Antibody substitutions at the surface of the flagellar chaperone FliS

The starting design is an antibody Fv that rests against the helices of FliS, a bacterial flagellar secretion chaperone, mainly through its VH loops. Structures and the direction of every binding change come from computation, with no measurement to confirm them.

FliS sequence: MLCSKQQALYAYTQTRISSIEHPLDPIIMLYESSIEALGKAVEAIREKDIQRKIRYIDKAIAILEGLLSSLNTEVGGEIALNLQELYLYMIKELTTANIKNDTAKVEHVTTLLKELKEAWTQIRLEFKSNQ

Starting design: VH: QVQLQQSGADLVRPGASVKLSCTASGFTFTTSSIHWVKQRPEQGLEWIGRILLVMYFAKYAPKFQDKATLTADTSSNTAYLQLSSLTSEDTAVYYCGRNWNFDSWGQGTTLTVSS VL: DIVMTQSQKLMSTSVGDRVSITCKASQIVDNEVAWYQQKPGQSPKPLIYLASRRYTGVPDRFTGSGSGTDFTLTINNVQSDDLADYFCLQSYSGPLTFGAGTKLELK

Predicted complex (target, then binder):
């Protein structure tokens, strides 16, 4: 059985056979983009700008849907299944926040994404491509 | 209803190790983090660290880096705090809490390290 | 580490009074401050998060305010059930740090 950091890595590695780029780099970029979008969504809610709020929350949801569809549950094991559950939870919370203008739910999802990005960054450093 | 049920009080000797448990119910365990804090009357509340349950990824306060180990078992919805090389300074009440904002707290586990 | 300072360790009050408990951060923590109530022999109970948001079930007489470095928990119309220790927490930067607490007691 793979250790949890290796399971996390394998949750996203099947999309690459051999590459100069690390397979987690696009994943980390997607996390960064979703965090940025959610920050702008909170600003939009506070400014009562409904159209910008919808745009930025929808962008974050689309990114999460992409992250969800890219999971390899066959080789990612328990971690890939856990991530699937978490992404579905985040999408649900953001959908509710979009309806109710609930900045607390947006900020909660943002905090989870930041903690996950930190974990992915550490795994990326520990399992360097071509090293 | 969200609940965090902690293991019972423990009395241990210096130099031993102990493993404290925190069992969750009423929420999806893997979407959360479990935090641990130490409380002593004169030292207040000190954050030990947290485990991010989706990936079993632990982060520790520097003071506890060599003292504490955080683990979890998602099949039993249980998080663990292991404390090693116990001394009288480890005598305290230990709490688990859900997420960065501690929106739920366990009832606490009293650990006594007696010389 | 960010130090959270509660300058008053003990506050005496009467039922029906309005009291304000303060917490000062050693650096800017935006609004990432929470407040907890703890009675002897019990675990802390959450009151306020993100400086001003009440947790579900917390009475309206508990209000939180502040941003940046200065934060206040205000209890209006103090009840005998409110006599407890109160402490703040910052979650802006690890390690998470708590204030030392303010005990609220009856005159």
């Amino acid at each position: 059985m793979l250790c949890s950091k290796q399971q996390a890595l394998y949750a996203y590695t099947q999309t690459r056979i051999s590459s100069i780029e690390h397979p987690l780099d696009p994943i980390i970029m997607l996390y960064e983009s979703s965090i940025e979008a959610l920050g702008k969504a909170v600003e939009a809610i506070r400014e009562k700008d409904i159209q910008r709020k919808i745009r930025y929350i929808d962008k974050a949801i689309a990114i999460l849907e992409g992250l969800l569809s890219s999971l390899n549950t066959e080789v990612g094991g328990e971690i890939a299944l856990n991530l699937q559950e978490l992404y579905l939870y985040m999408i649900k919370e953001l959908t509710t926040a979009n309806i109710k203008n609930d900045t607390a739910k947006v900020e909660h999802v943002t905090t989870l994404l930041k903690e996950l990005k930190e974990a992915w960054t550490q795994i990326r450093l520990e399992f360097k491509s071509n090293q | 209803q969200v609940q965090l049920q902690q293991s019972g009080a423990d009395l241990v000797r210096p130099g031993a190790s102990v493993k404290l448990s925190c069992t969750a119910s009423g929420f999806t365990f893997t979407t959360s983090s479990i935090h641990w804090v130490k409380q002593r009357p004169e030292q207040g509340l000190e954050w030990i660290g947290r485990i991010l349950l989706v990936m079993y990824f632990a982060k520790y306060a520097p003071k506890f880096q060599d003292k504490a180990t955080l683990t979890a078992d998602t099949s039993s919805n249980t998080a663990y705090l292991q404390l090693s090389s116990l001394t009288s300074e480890d005598t305290a009440v230990y709490y688990c809490g859900r997420n960065w904002n501690f929106d739920s707290w366990g009832q606490g586990t009293t650990l006594t390290v007696s010389s | 580490d960010i130090v959270m300072t509660q300058s008053q360790k003990l506050m005496s009050t009467s039922v029906g009074d309005r009291v304000s408990i303060t917490c000062k951060a050693s650096q800017i923590v935006d609004n990432e401050v929470a407040w907890y109530q703890q009675k002897p022999g019990q675990s802390p109970k959450p009151l306020i998060y993100l400086a001003s948001r009440r947790y579900t079930g917390v009475p309206d007489r508990f209000t939180g305010s502040g941003s940046g470095t200065d934060f206040t928990l205000t209890i209006n119309n103090v009840q005998s059930d409110d006599l407890a220790d109160y402490f703040c927490l910052q979650s802006y930067s690890g390690p998470l740090t708590f204030g030392a607490g303010t005990k609220l007691e009856l005159k």

Numbering is sequential along each chain. Antibody residues are marked VH or VL, and all others belong to FliS.

In CDR-H2, VH Leu52, Val54 and Met55 cover a largely nonpolar patch that includes Leu83, Leu86, Leu116 and Trp120, while VH Arg50 and Lys59 form salt bridges at its acidic edge, Glu115 and Glu118. CDR-H1 lies along Asn82, Glu85, Leu86 and Tyr89, and VL meets the region around Ala104. Each trial is compared with the template, the best design so far.

What follows from VH Thr31Trp, Arg50His and Tyr56Met together? The predicted effect is negative. VH Trp31 adds contact with Glu85, but the shorter, mostly neutral VH His50 loses the salt bridges to Glu115 and Glu118. VH Met56 only grazes Ser4, whereas tyrosine lay against Ile79 and hydrogen-bonded to Glu78. VH Val54 also loses its backbone hydrogen bond to Asn82.

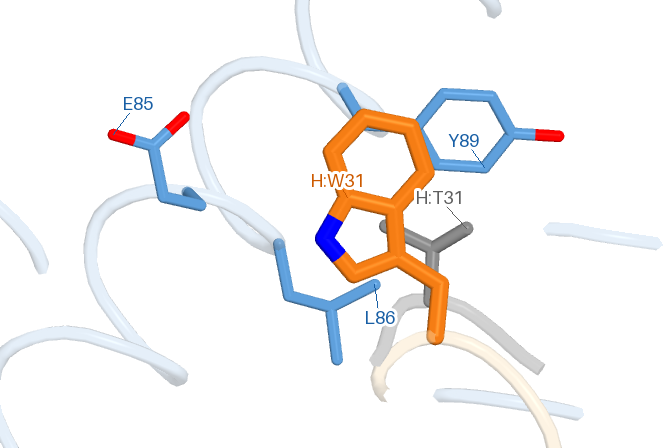
VH Thr31Trp beside Glu85, Leu86 and Tyr89, with the old side chain gray, the new one orange and FliS residues blue. These views use one predicted model apiece and draw its polar contacts as dashes; only those that persist from model to model count as bonds in the text.

How do VH Thr28Asn and Thr31Ile fare? They are predicted to weaken binding. VH Asn28 turns a faint contact with Glu85 into a hydrogen bond, and VH Ile31 adds Glu85 to its neighbors Leu86 and Tyr89. These apparent gains do not explain the result.

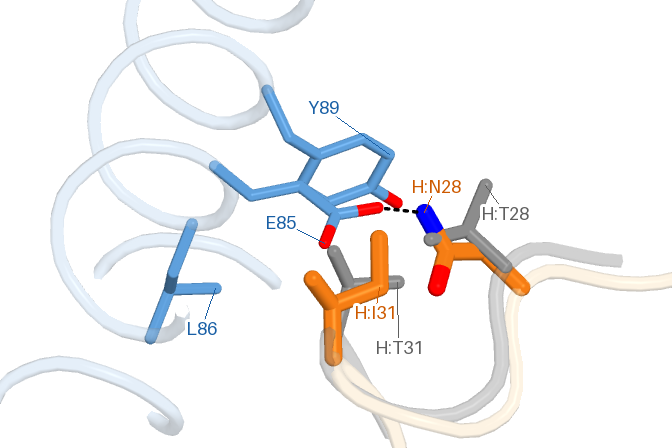
VH Thr28Asn and Thr31Ile with Glu85, Leu86 and Tyr89.

What happens with VH Met55Phe and Tyr56Phe in CDR-H2? The predicted effect is strongly negative, and the antibody cannot be placed reliably. Flexible VH Met55 fits against Leu116, Ala119 and Trp120, where a rigid ring may be too bulky. The second substitution removes the hydroxyl that bonds to Glu78, and the two effects cannot be separated.

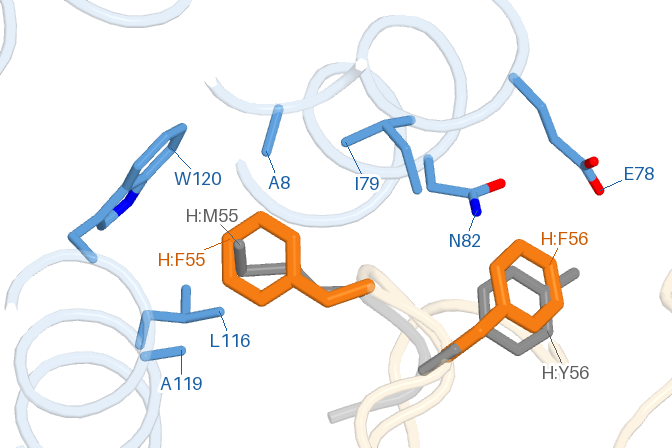
VH Met55Phe and Tyr56Phe with Glu78, Ile79, Leu116, Ala119 and Trp120.

And VH Val54Asn with VL Tyr49Lys? Predicted binding is much weaker, with no dependable binding geometry. The pair puts an amide where valine met Asn82, Leu83 and Leu86, and a charge at a framework position bordering Ala104. Either could be costly to bury.

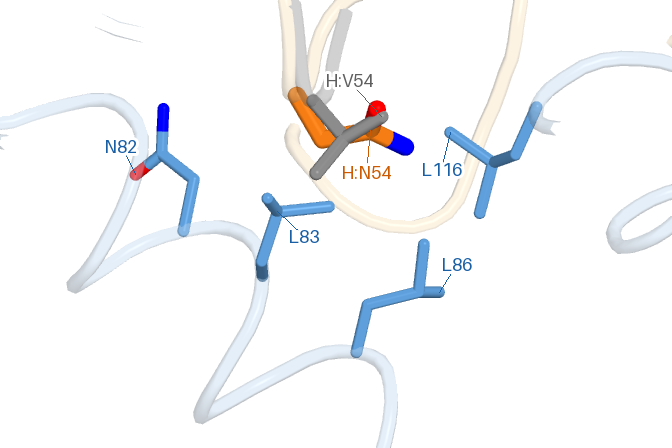
VH Val54Asn with Asn82, Leu83, Leu86 and Leu116.

What comes of VH Leu52Ile, Val54Lys and Met55Ile with VL Asn31Arg? Predicted binding is about the same, so the template stays. The antibody shifts: VH Ile52 keeps Glu115 and Leu116, VH Lys54 gains a salt bridge to Glu85, and VH Ile55 moves to Ile79 and Leu83. VH His35 and Phe57 add contacts, but VH Tyr56 leaves Glu78 and Ile79, and VL Arg31 sits near the like-charged Arg46. Gains and losses may cancel.

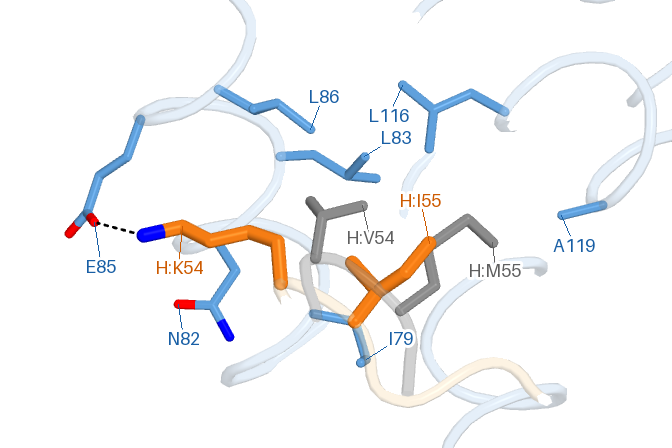
VH Val54Lys and Met55Ile with Ile79, Leu83, Glu85 and Leu86.

How does the template take VH Leu52Trp with VL Tyr49Leu? The pair is predicted to weaken binding greatly, leaving the orientation uncertain. VH Leu52 sits against Glu115 and Leu116, where an indole may lack room. However, the VL ring near Ala104 is removed at the same time.

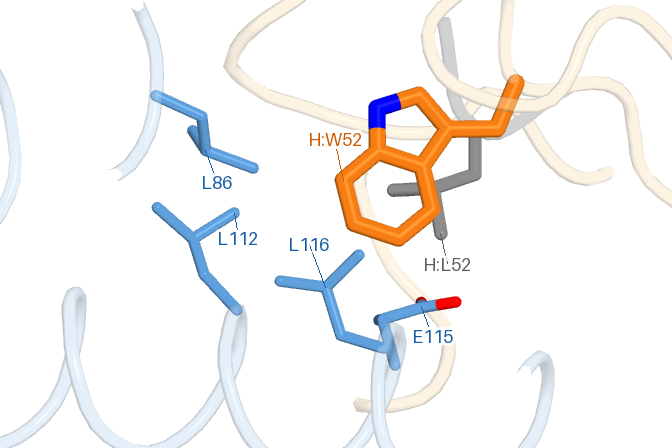
VH Leu52Trp with Leu86, Leu112, Glu115 and Leu116.

What do VH Tyr56Trp, VL Asn31Thr and VL Tyr49Trp do? Their predicted effect is negative. VH Trp56 still covers Ser4, Glu78 and Ile79 but makes no hydrogen bond to Glu78. VL Thr31 loses a marginal contact with Arg46. Closer packing of VL Trp49 on Ala104 and of VH Met55 on Ile79 apparently does not compensate.

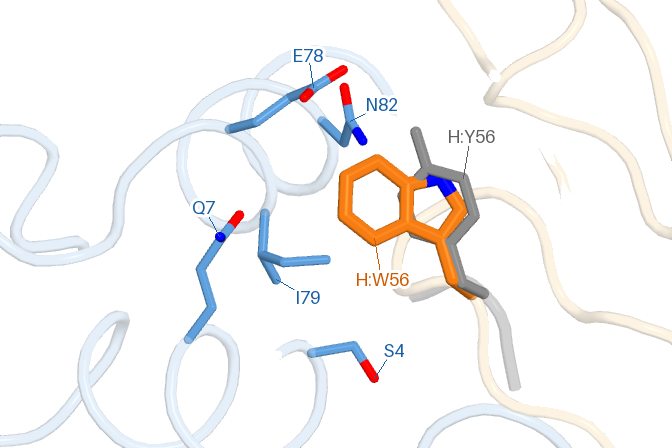
VH Tyr56Trp with Ser4, Glu78 and Ile79.

What about VH Arg50Asn and Met55Trp with VL Arg53Thr? Predicted binding falls sharply, and no trustworthy arrangement emerges. Gone are the charges that paired VH Arg50 with Glu115 and Glu118, and VL Arg53 with Asp102. A ring again replaces VH Met55, which is consistent with crowding there but does not prove it.

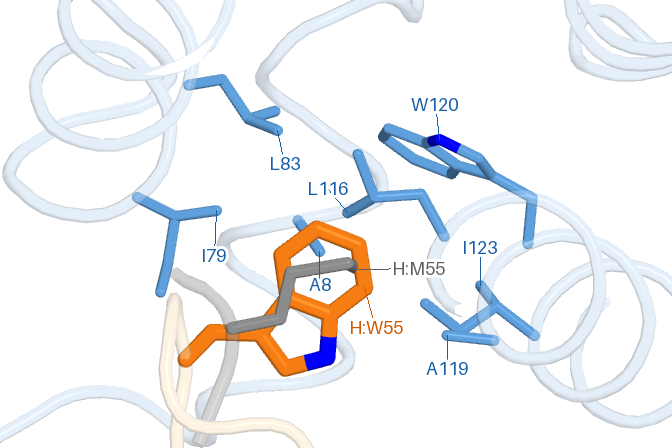
VH Met55Trp with Leu116, Ala119 and Trp120.

Where do VH Val54Ser and Asn99Arg lead? They are predicted to strengthen binding, and both enter the template. VH Ser54 gives up valine's packing on Asn82, Leu83 and Leu86 but keeps the backbone hydrogen bond to Asn82. In CDR-H3, asparagine scarcely reached His108, whereas the longer VH Arg99 lies against it and hydrogen-bonds to both His108 and Tyr89. That reach may help, though neither substitution is tested alone.

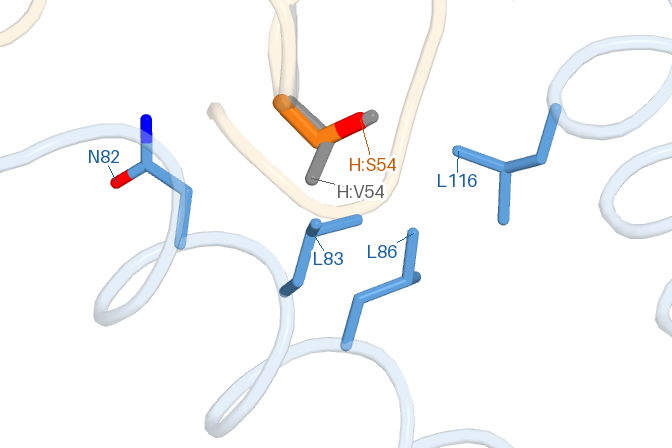
VH Val54Ser with Asn82, Leu83 and Leu86.

How do VH Thr28Asn and Tyr56Arg with VL Leu50Lys compare? They are predicted to weaken binding. VH Asn28 again bonds to Glu85, and VH Arg56 forms a salt bridge with Glu78 but loses the ring's packing on Glu78 and Ile79. VL Lys50 abandons leucine's contact with Glu107 despite the complementary charge. Exposed polar contacts may be a poor exchange for packing.

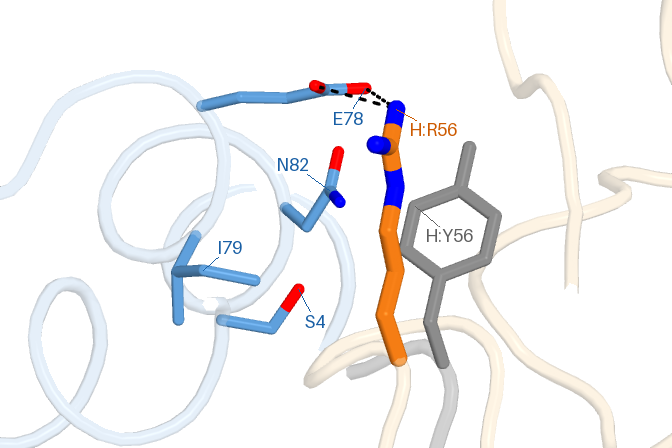
VH Tyr56Arg with Glu78 and Ile79.

What results from VH Thr31Ile, Ser54Val and Tyr56Phe with VL Arg53Asn? The predicted effect is strongly negative. VH Ile31 adds Glu85, and VH Val54 regains its earlier packing. VH Phe56 stays against Glu78 and Ile79 without the hydrogen bond, and VL Asn53 loses arginine's bonds to Thr103 and Glu107. VH Arg99 also loses both hydrogen bonds, so the possible causes are several.

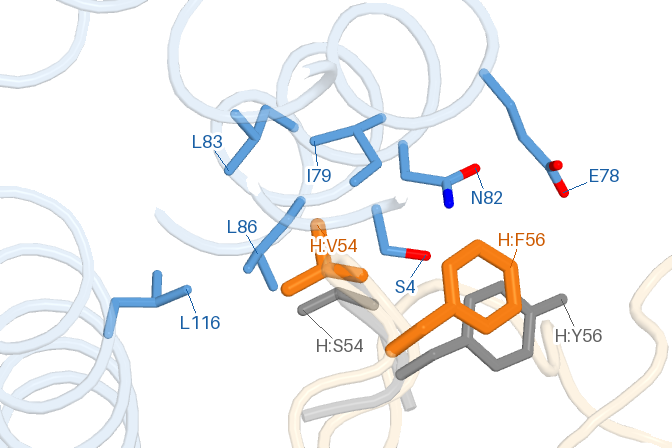
VH Ser54Val and Tyr56Phe with Glu78, Ile79, Asn82, Leu83 and Leu86.

What if VH Tyr56Leu accompanies VL Arg53Asn? Predicted binding weakens. VH Leu56 keeps Ile79 but loses Glu78, perhaps because it offers less surface than a ring. VL Asn53 makes no lasting contact, where arginine reached Thr103, Ala104 and Glu107.

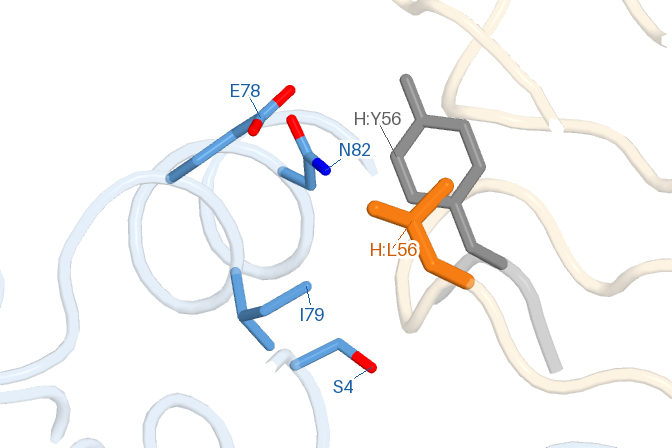
VH Tyr56Leu with Glu78 and Ile79.

How do VH Thr31Pro, Ser33Thr, Leu52Lys and Tyr56Ile turn out? The predicted effect is strongly negative, and the position on FliS is unresolved. Proline may distort CDR-H1 beside Leu86 and Tyr89, and lysine brings a charge toward Leu116. The ring over Ile79 also disappears, and a methyl is added near Glu115. No single cause can be assigned.

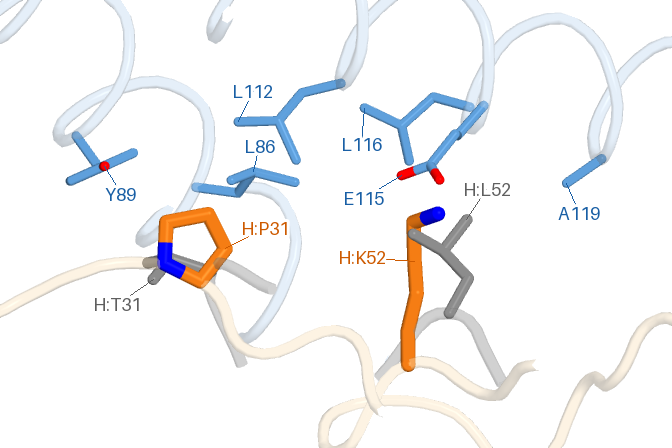
VH Thr31Pro and Leu52Lys overlaid on the template's pose, with Leu86, Tyr89, Glu115 and Leu116.

What is the effect of VH Tyr56Phe and Arg99Ile with VL Glu32Tyr? The predicted effect is positive, and all three are carried forward. VH Phe56 retains its packing on Glu78 and Ile79, while VH Ile99 loses Tyr89 and His108. In CDR-L1, VL Tyr32 hydrogen-bonds to Glu107, replacing a glutamate that made no stable contact and may have been repelled. VH Phe57 gains Glu118, and VL Arg53 pairs with Asp102. The hydroxyl at VH 56 thus seems dispensable here.

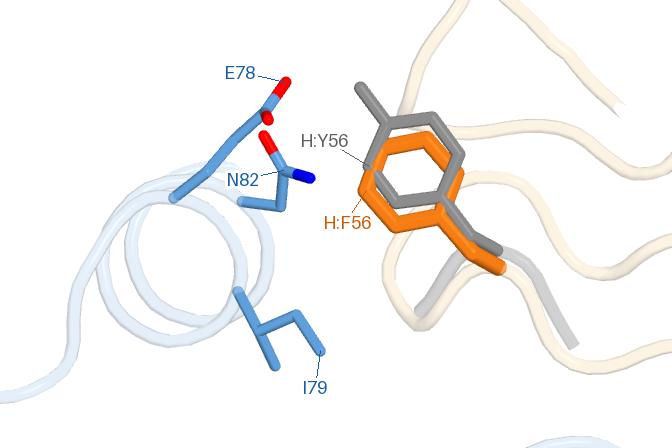
VH Tyr56Phe with Glu78, Ile79 and Asn82.

What do VH Thr28Val, Thr30Arg and Phe57Asn with VL Tyr32Phe bring? They are predicted to weaken binding considerably. VH Arg30 bonds to Asn82 and forms a salt bridge with Glu85, from which VH Val28 draws back. VH Asn57 keeps only Ala119, losing Glu118 and Gln122, and VL Phe32 cannot hydrogen-bond to Glu107. VH Thr31 also leaves Tyr89, and VH Arg50 packs less on Glu115. These losses probably outweigh the new salt bridge.

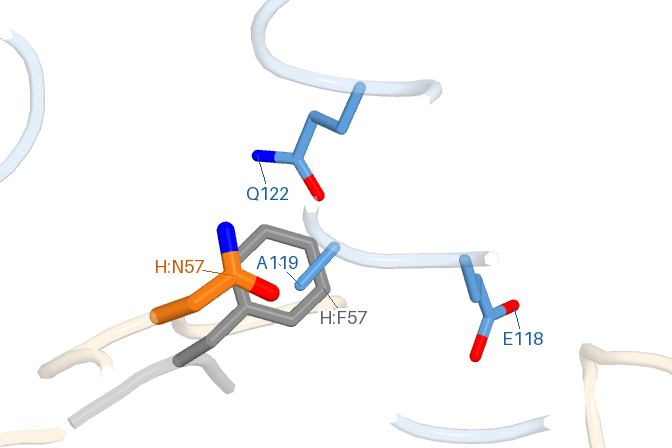
VH Phe57Asn with Glu118, Ala119 and Gln122.

And VH Thr31Ile and Ile99Arg with VL Arg53Asn and Tyr55Phe? The set is predicted to strengthen binding and becomes the template. VH Ile31 spans Glu85, Leu86 and Tyr89, and VH Arg99 returns to His108. VL Asn53 gives up bonds to Asp102 and Thr103, and neither ring at VL 55 holds a contact. Elsewhere, VH Leu53 gains a backbone hydrogen bond to Asn82, VH Trp100 bonds to His108 and VH Phe57 reaches Ile123, while VH Ser33 and Arg50 release Glu115. VH Ile31 and VL Asn53 both appeared in less favorable designs, so their value may depend on their partners.

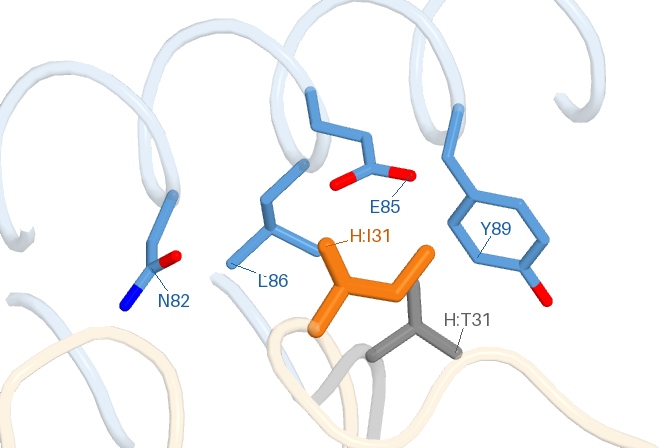
VH Thr31Ile with Asn82, Glu85, Leu86 and Tyr89.

What changes with VH Thr28Pro and Arg99Ala plus VL Asn31Arg? The predicted effect is neutral, and the template stands. VH Pro28, like threonine, just brushes Glu85. VH Ala99 loses His108, VL Arg31 trades a hydrogen bond to Glu107 for proximity to Arg46, and VH Leu53 loses its bond to Asn82. The contacts do not explain why this costs so little.

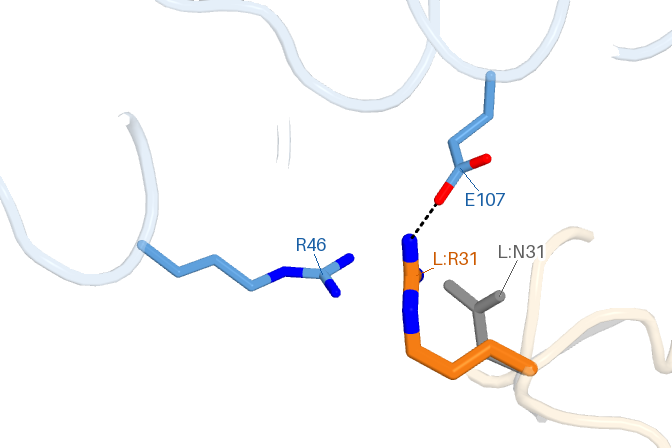
VL Asn31Arg with Arg46 and Glu107.

The best design overall carries VH Thr31Ile, Val54Ser, Tyr56Phe and Asn99Arg, with VL Glu32Tyr, Arg53Asn and Tyr55Phe. Its interface is modelled confidently, and it is predicted to bind far better than the start.

Final design: VH: QVQLQQSGADLVRPGASVKLSCTASGFTFTISSIHWVKQRPEQGLEWIGRILLSMFFAKYAPKFQDKATLTADTSSNTAYLQLSSLTSEDTAVYYCGRRWNFDSWGQGTTLTVSS VL: DIVMTQSQKLMSTSVGDRVSITCKASQIVDNYVAWYQQKPGQSPKPLIYLASNRFTGVPDRFTGSGSGTDFTLTINNVQSDDLADYFCLQSYSGPLTFGAGTKLELK

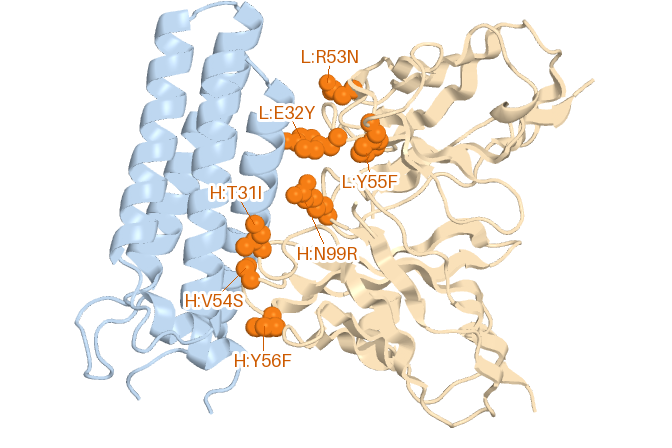
The final complex, with FliS pale blue, the antibody pale orange and side chains that differ from the start as orange spheres.

Against FliS, the predictions favor an interface built around CDR-H2: nonring hydrophobic side chains at VH 52 and 55 against Leu116, and phenylalanines at VH 56 over Ile79 and VH 57 over Ala119, Gln122 and Ile123. Serine serves at VH 54, whose backbone bonds to Asn82. Around this core they favor positive charges at VH 50 and 59 for Glu118, isoleucine at VH 31 over Leu86 and Tyr89 in the final combination, VH Trp100 against His108 and Thr111, and a hydrogen-bonding tyrosine at VL 32 for Glu107. VH 99 appears more tolerant.

Because substitutions always came in groups, the cautions are inferences. The predictions discourage rings at VH 52 or 55, removing the rings at VH 56 and 57 or the charge at VH 50, and giving up packing for an exposed salt bridge.